# Interface edits in a minibinder against an Actinospica anti-sigma factor

Target, an anti-sigma factor from Actinospica: MAELTVLADKDYLPLARISAMQVAALLQLPLPQVADLRLAVDEACTTFLVAAPGRSVEPAAVSGGRLYLCYDRYPDHLLVTVRGAAPAMWPAQDELGWEMLQAVAASVGTEVADGIGTLTFIEPLEP

Starting minibinder, 63 residues: PLVRFAARVLREIRGGDVRGARRVVFEVYKERLGIEEDDPDLDDYLEMAIYLAYRVEEQAAAA

The site is mostly helical. The target presents basic residues (K10, R17, R38), acidic residues (including D36, E43 and E99) and nonpolar surface around L39, L49, L96 and M100. The binder meets it with three helices and adjoining loops.

All structures are model-generated and all binding effects are predicted from them, not measured. Each mutant is made from, and compared with, the best design so far, called the reference.

## 1. L33M/D44R

Binder L33, in helix 2, packs against target K10, T46 and L49, while D44, in helix 3, forms a salt bridge with target R17. For this mutant, the interface is predicted to bind worse. M33 keeps only T46, and R44 lies near the like charges of target R17 and R38. Lost packing and repulsion may both contribute.

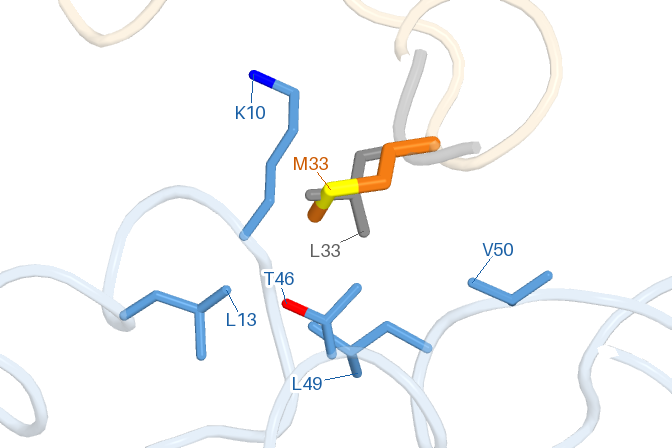
L33M near target K10, T46 and L49, with the old side chain gray, the new one orange and target residues blue. Dashes in these pictures mark polar contacts in a single prediction; some don't hold up in repeat predictions, and the text doesn't count them.

## 2. L33Q

A polar amide replaces the leucine lying against target K10, T46 and L49. It seems from the model that L33Q is unfavorable to binding. Q33 hydrogen-bonds to target T46, and binder Y45 to target R17 and D42, but these bonds apparently cannot replace the nonpolar packing.

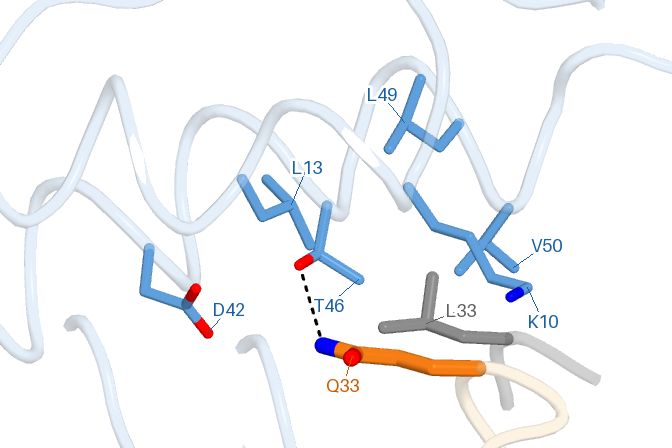
L33Q with target K10, D42, T46 and L49.

## 3. F5L/G34Q

Binder F5, in helix 1, rests on target L96, and loop residue G34 grazes target K10. After F5L/G34Q, the binder is expected to hold on about as tightly as the reference, which stays unchanged. L5 still meets L96 and Q34 remains peripheral, suggesting that leucine can supply similar nonpolar contact.

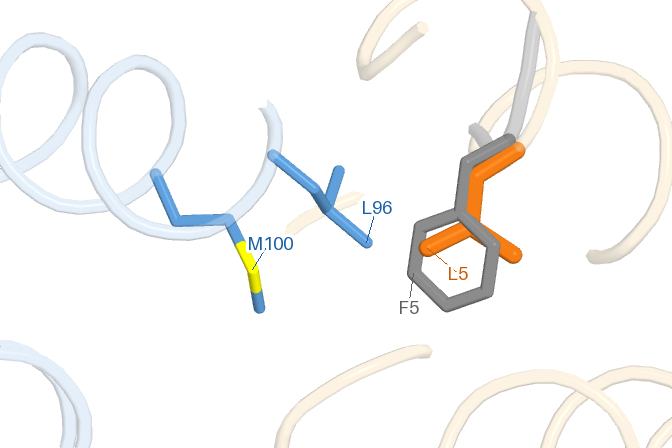
F5L with target L96 and M100.

## 4. L2R/R32Y

Binder L2, in helix 1, contacts target L96, E99 and M100, while R32, in helix 2, pairs with target E43 and D94. The mutant's predicted affinity probably sinks far below the reference. No reliable bound arrangement emerges. Placing a charge on a largely nonpolar patch and removing salt bridges are both plausible causes.

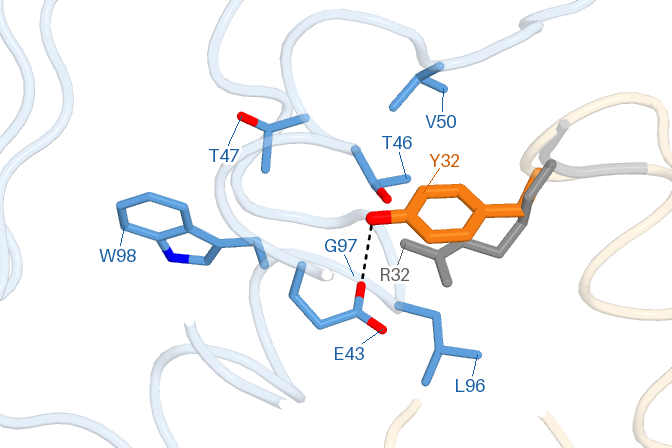
R32Y with target E43, T46 and L96.

## 5. P1K/R55D

The binder's terminal P1 touches target E95, L96 and E99, and R55, in helix 3, forms a salt bridge with target D36. In this model, P1K/R55D appears to leave the binder worse at binding. K1 makes a backbone hydrogen bond to E99 but loses the proline's packing, and D55 probably repels D36.

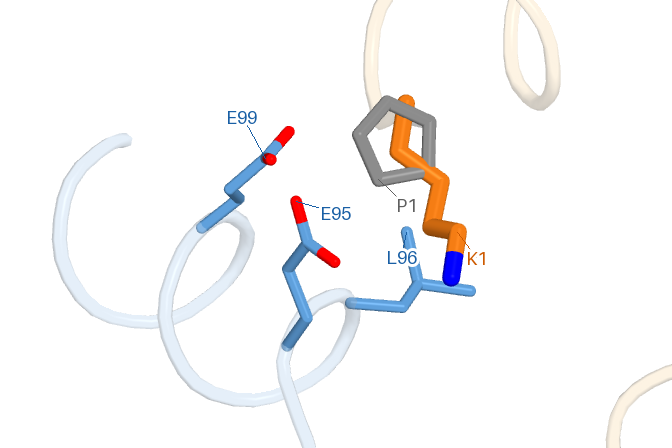
P1K with target E95, L96 and E99.

## 6. F5Q/V28K

Binder F5 lies against target L96, which V28 in helix 2 only brushes. For this mutant, the interface is computed to bind far worse. The binder cannot be placed with confidence. Polar side chains may suit this nonpolar surface poorly, or may disturb the binder's own helix packing.

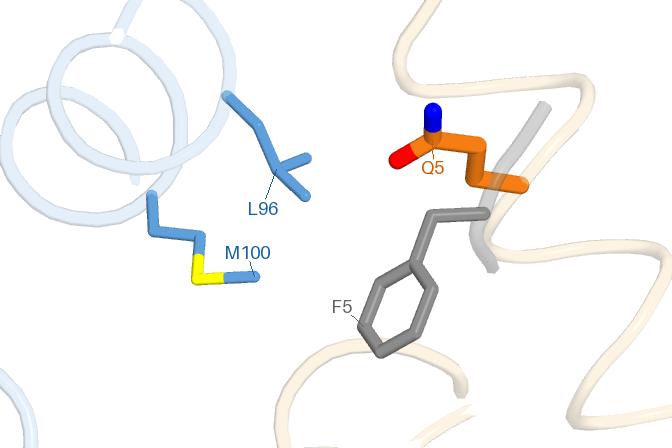
F5Q, laid onto the earlier design's pose, with target L96 and M100.

## 7. E47W/L52N

In binder helix 3, E47 pairs with target R38, and L52 sits against target L39 and M100. It seems that E47W/L52N is strongly unfavorable to predicted binding. W47 finds no lasting contact, N52 retains only L39, and binder M48 loses target R38. The missing salt bridge and the reduced nonpolar contact could each matter.

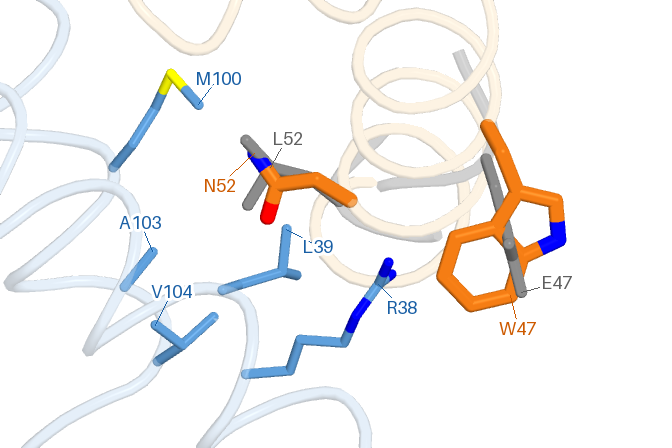
L52N and E47W with target R38, L39 and M100.

## 8. L33F

An aromatic ring replaces the leucine that meets target K10, T46 and L49. After L33F, the binder is predicted to hold on far more loosely than the reference. F33 keeps those partners and adds target L13, so its contacts do not explain the result. The ring may fit the space poorly.

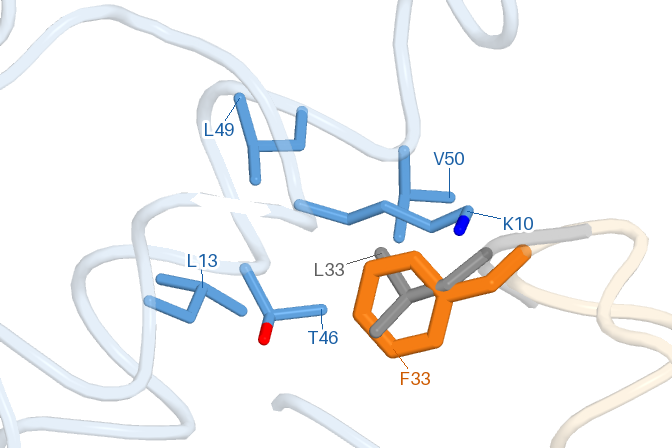
L33F with target K10, L13, T46 and L49.

## 9. G34K/M48Y

Binder G34 skims target K10, while M48, in helix 3, nestles among target R17, R38, L39 and D42. The mutant's computed affinity probably falls below the reference. K34 stays marginal. Y48 hydrogen-bonds to R38 but loses R17 and D42, and binder D44 loses its salt bridge to R17. A rigid ring may follow this surface less well than flexible methionine.

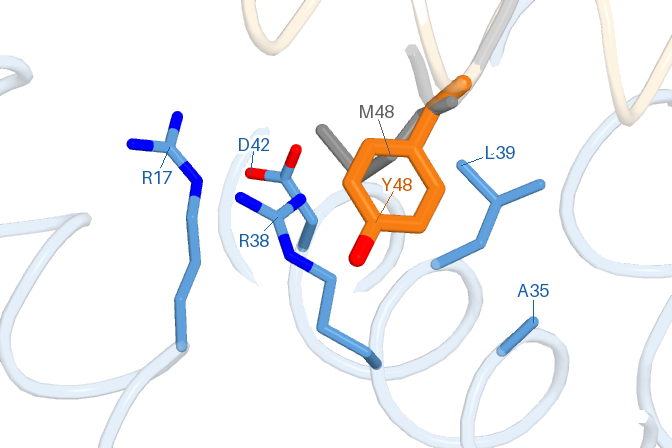
M48Y with target R17, R38, L39 and D42.

## 10. L33V

This edit shortens the side chain facing target K10, T46 and L49. In this model, L33V appears to leave the binder worse at binding. V33 only grazes target K10, L13 and T46, so valine probably lacks the necessary reach.

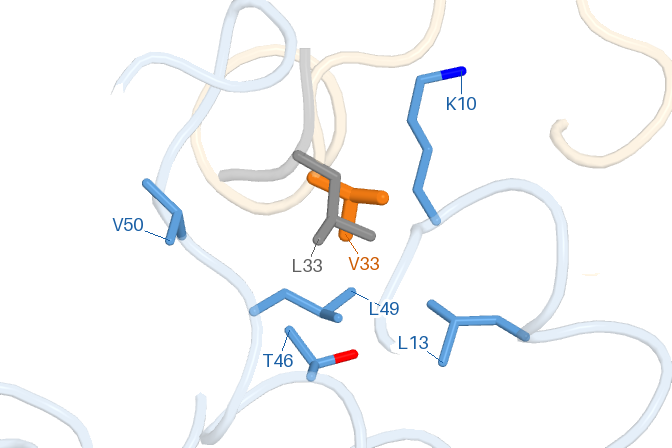
L33V with target K10, L13, T46 and L49.

## 11. Y45L

Binder Y45, in helix 3, lightly touches target L13, R17 and D42. For the Y45L mutant, the interface is predicted to bind better, and it becomes the reference. L45 just reaches R17 and D42, while binder Y51 gains target L39 and binder D41 loses target P14. These contacts offer no clear explanation, though leucine's greater helix propensity may help.

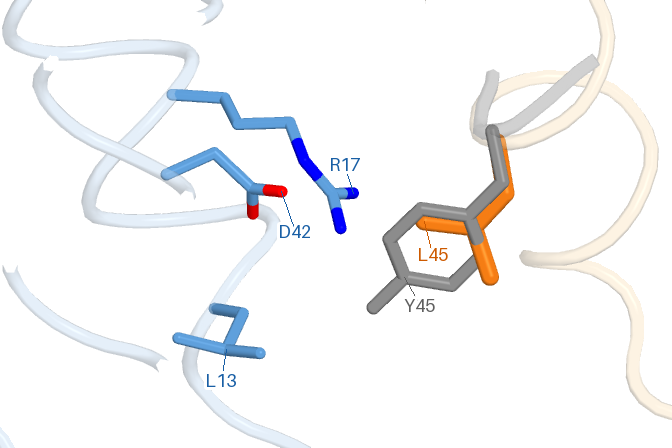
Y45L with target L13, R17 and D42.

## 12. L2M/A60L

Binder L2 packs against target L96, E99 and M100, while A60, in helix 3, has no consistent partner. It seems that L2M/A60L is favorable to modelled binding, and both edits are carried forward. M2 keeps a backbone hydrogen bond to E99 and trades L96 for target A103, while L60 still lacks a steady contact. Methionine's reach may help, but neither edit is tested alone.

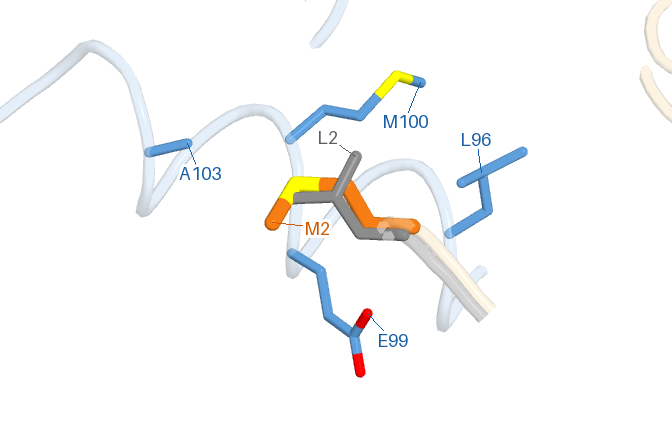
L2M with target L96, E99, M100 and A103.

## 13. L33M/Y51F

Binder L33 contacts target K10, T46 and L49. Y51, in helix 3, lies on target A35 and D36 and hydrogen-bonds to D36 and the P32 backbone. After L33M/Y51F, the binder is expected to hold on far more loosely than the reference. M33 preserves the leucine's partners, whereas F51 keeps only A35. This points toward the missing hydroxyl, although L33M may share the cost.

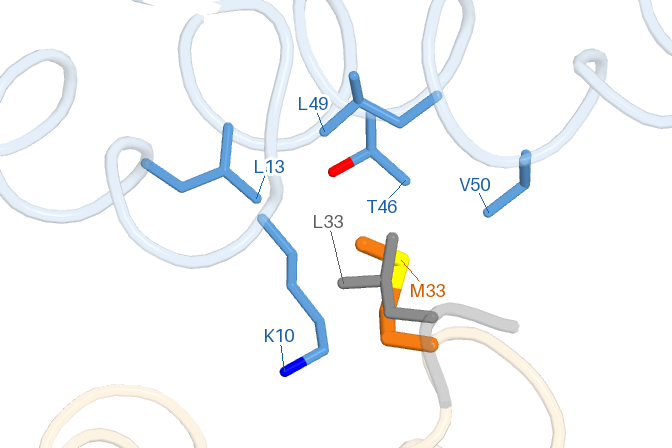
L33M with target K10, T46 and L49.

## 14. Q59K

Binder Q59, late in helix 3, hydrogen-bonds to the backbone of target A103. The mutant's predicted affinity probably stays level with the reference, and the edit is not kept. K59 packs against A103 instead, suggesting that this hydrogen bond is replaceable.

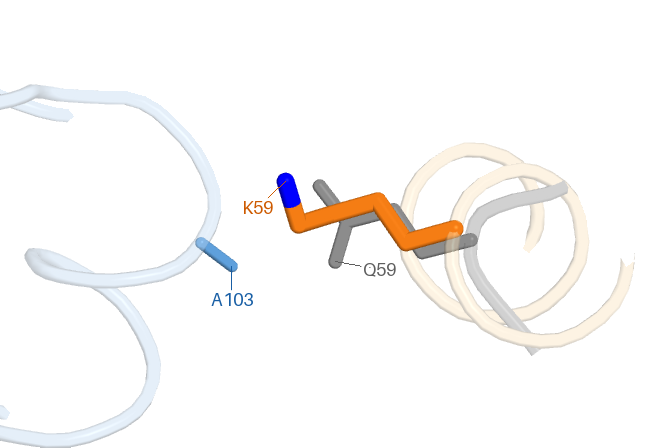
Q59K with target A103.

## 15. L45A/E47Q

Binder L45 brushes target R17 and D42, and E47 forms a salt bridge with target R38. In this model, L45A/E47Q appears to leave the binder much worse at binding. A45 makes no stable contact, and neutral Q47 scarcely reaches R38. Losing the charge pair is a plausible cause, but so is losing the leucine's bulk.

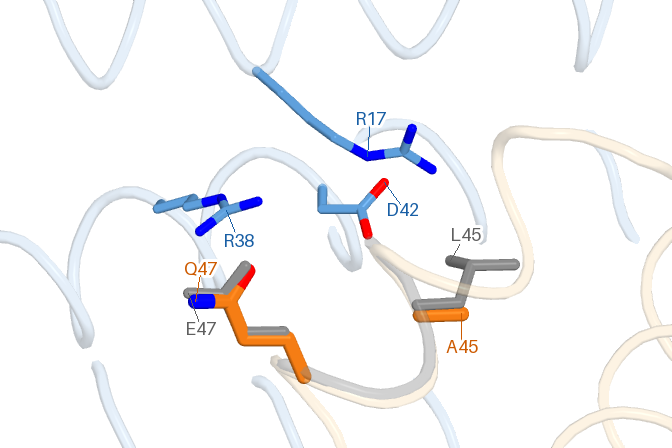
E47Q and L45A with target R17, R38 and D42.

## 16. P1M/E12Q

Binder P1 rests on target E95, L96 and E99, while E12, in helix 1, has no regular contact. For this mutant, the interface is predicted to bind better, making it the reference. M1 packs against L96 and adds a backbone hydrogen bond to E99, and Q12 remains unengaged. Combining that bond with packing, which K1 did not do, may help, but E12Q could also contribute.

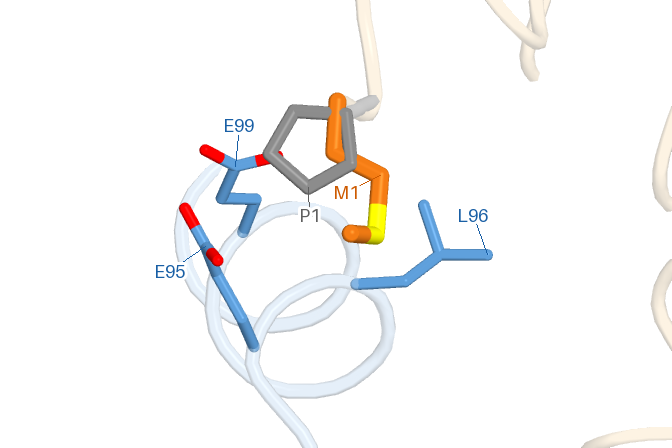
P1M with target E95, L96 and E99.

## 17. F5A/Y29H

Binder F5 now covers target L96 and M100, and Y29, in helix 2, hydrogen-bonds to target E43. It seems that F5A/Y29H is strongly unfavorable to computed binding. Neither new residue holds a contact, and binder M1 and M2 lose their backbone bonds to target E99. The smaller side chains may let the binder's N-terminus shift.

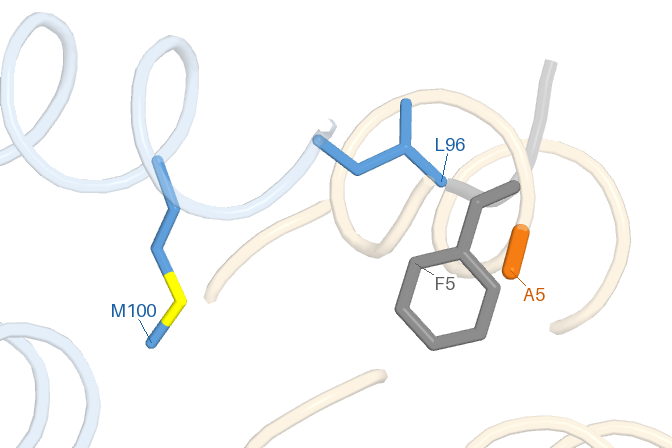
F5A with target L96 and M100.

## The final design and what the target favors

The best design is mutant 16, which carries P1M/L2M/E12Q/Y45L/A60L. It is predicted to bind far better than the start, with a confidently modelled interface.

Final sequence: MMVRFAARVLRQIRGGDVRGARRVVFEVYKERLGIEEDDPDLDDLLEMAIYLAYRVEEQLAAA

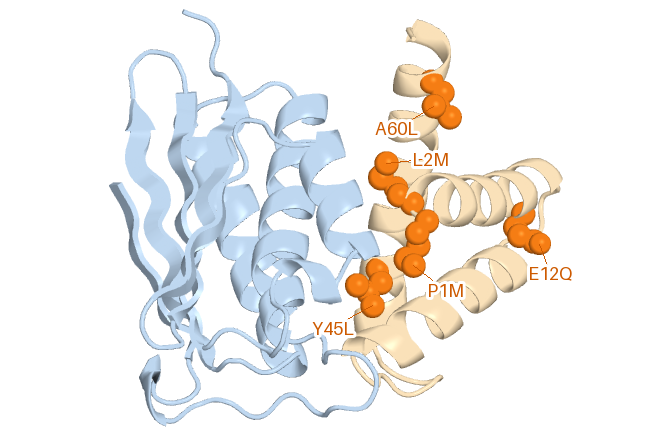
The final complex, with the target pale blue, the binder pale orange and side chains that differ from the start as orange spheres.

The predictions favor nonpolar side chains at binder positions 1, 2, 5 and 52, covering target L39, L96, M100 and A103. Leucine is preferred at position 33, against target K10, T46 and L49, and it outperforms tyrosine at 45. Flexible methionine appears to suit position 48.

Around this packing, the favored designs keep complementary charges: binder R32 with target E43 and D94, binder R55 with target D36, and binder D41, D44 and E47 along target R17 and R38. They also keep hydrogen-bonding tyrosines at 29 and 51. Most of these preferences are inferred from paired edits, and D41 is untested.

The predictions argue against shorter, aromatic or polar residues at 33. Less directly, they disfavor polar or very small side chains on the nonpolar patch, reversed or neutralized salt bridges, and removal of the binder's Y51 hydroxyl.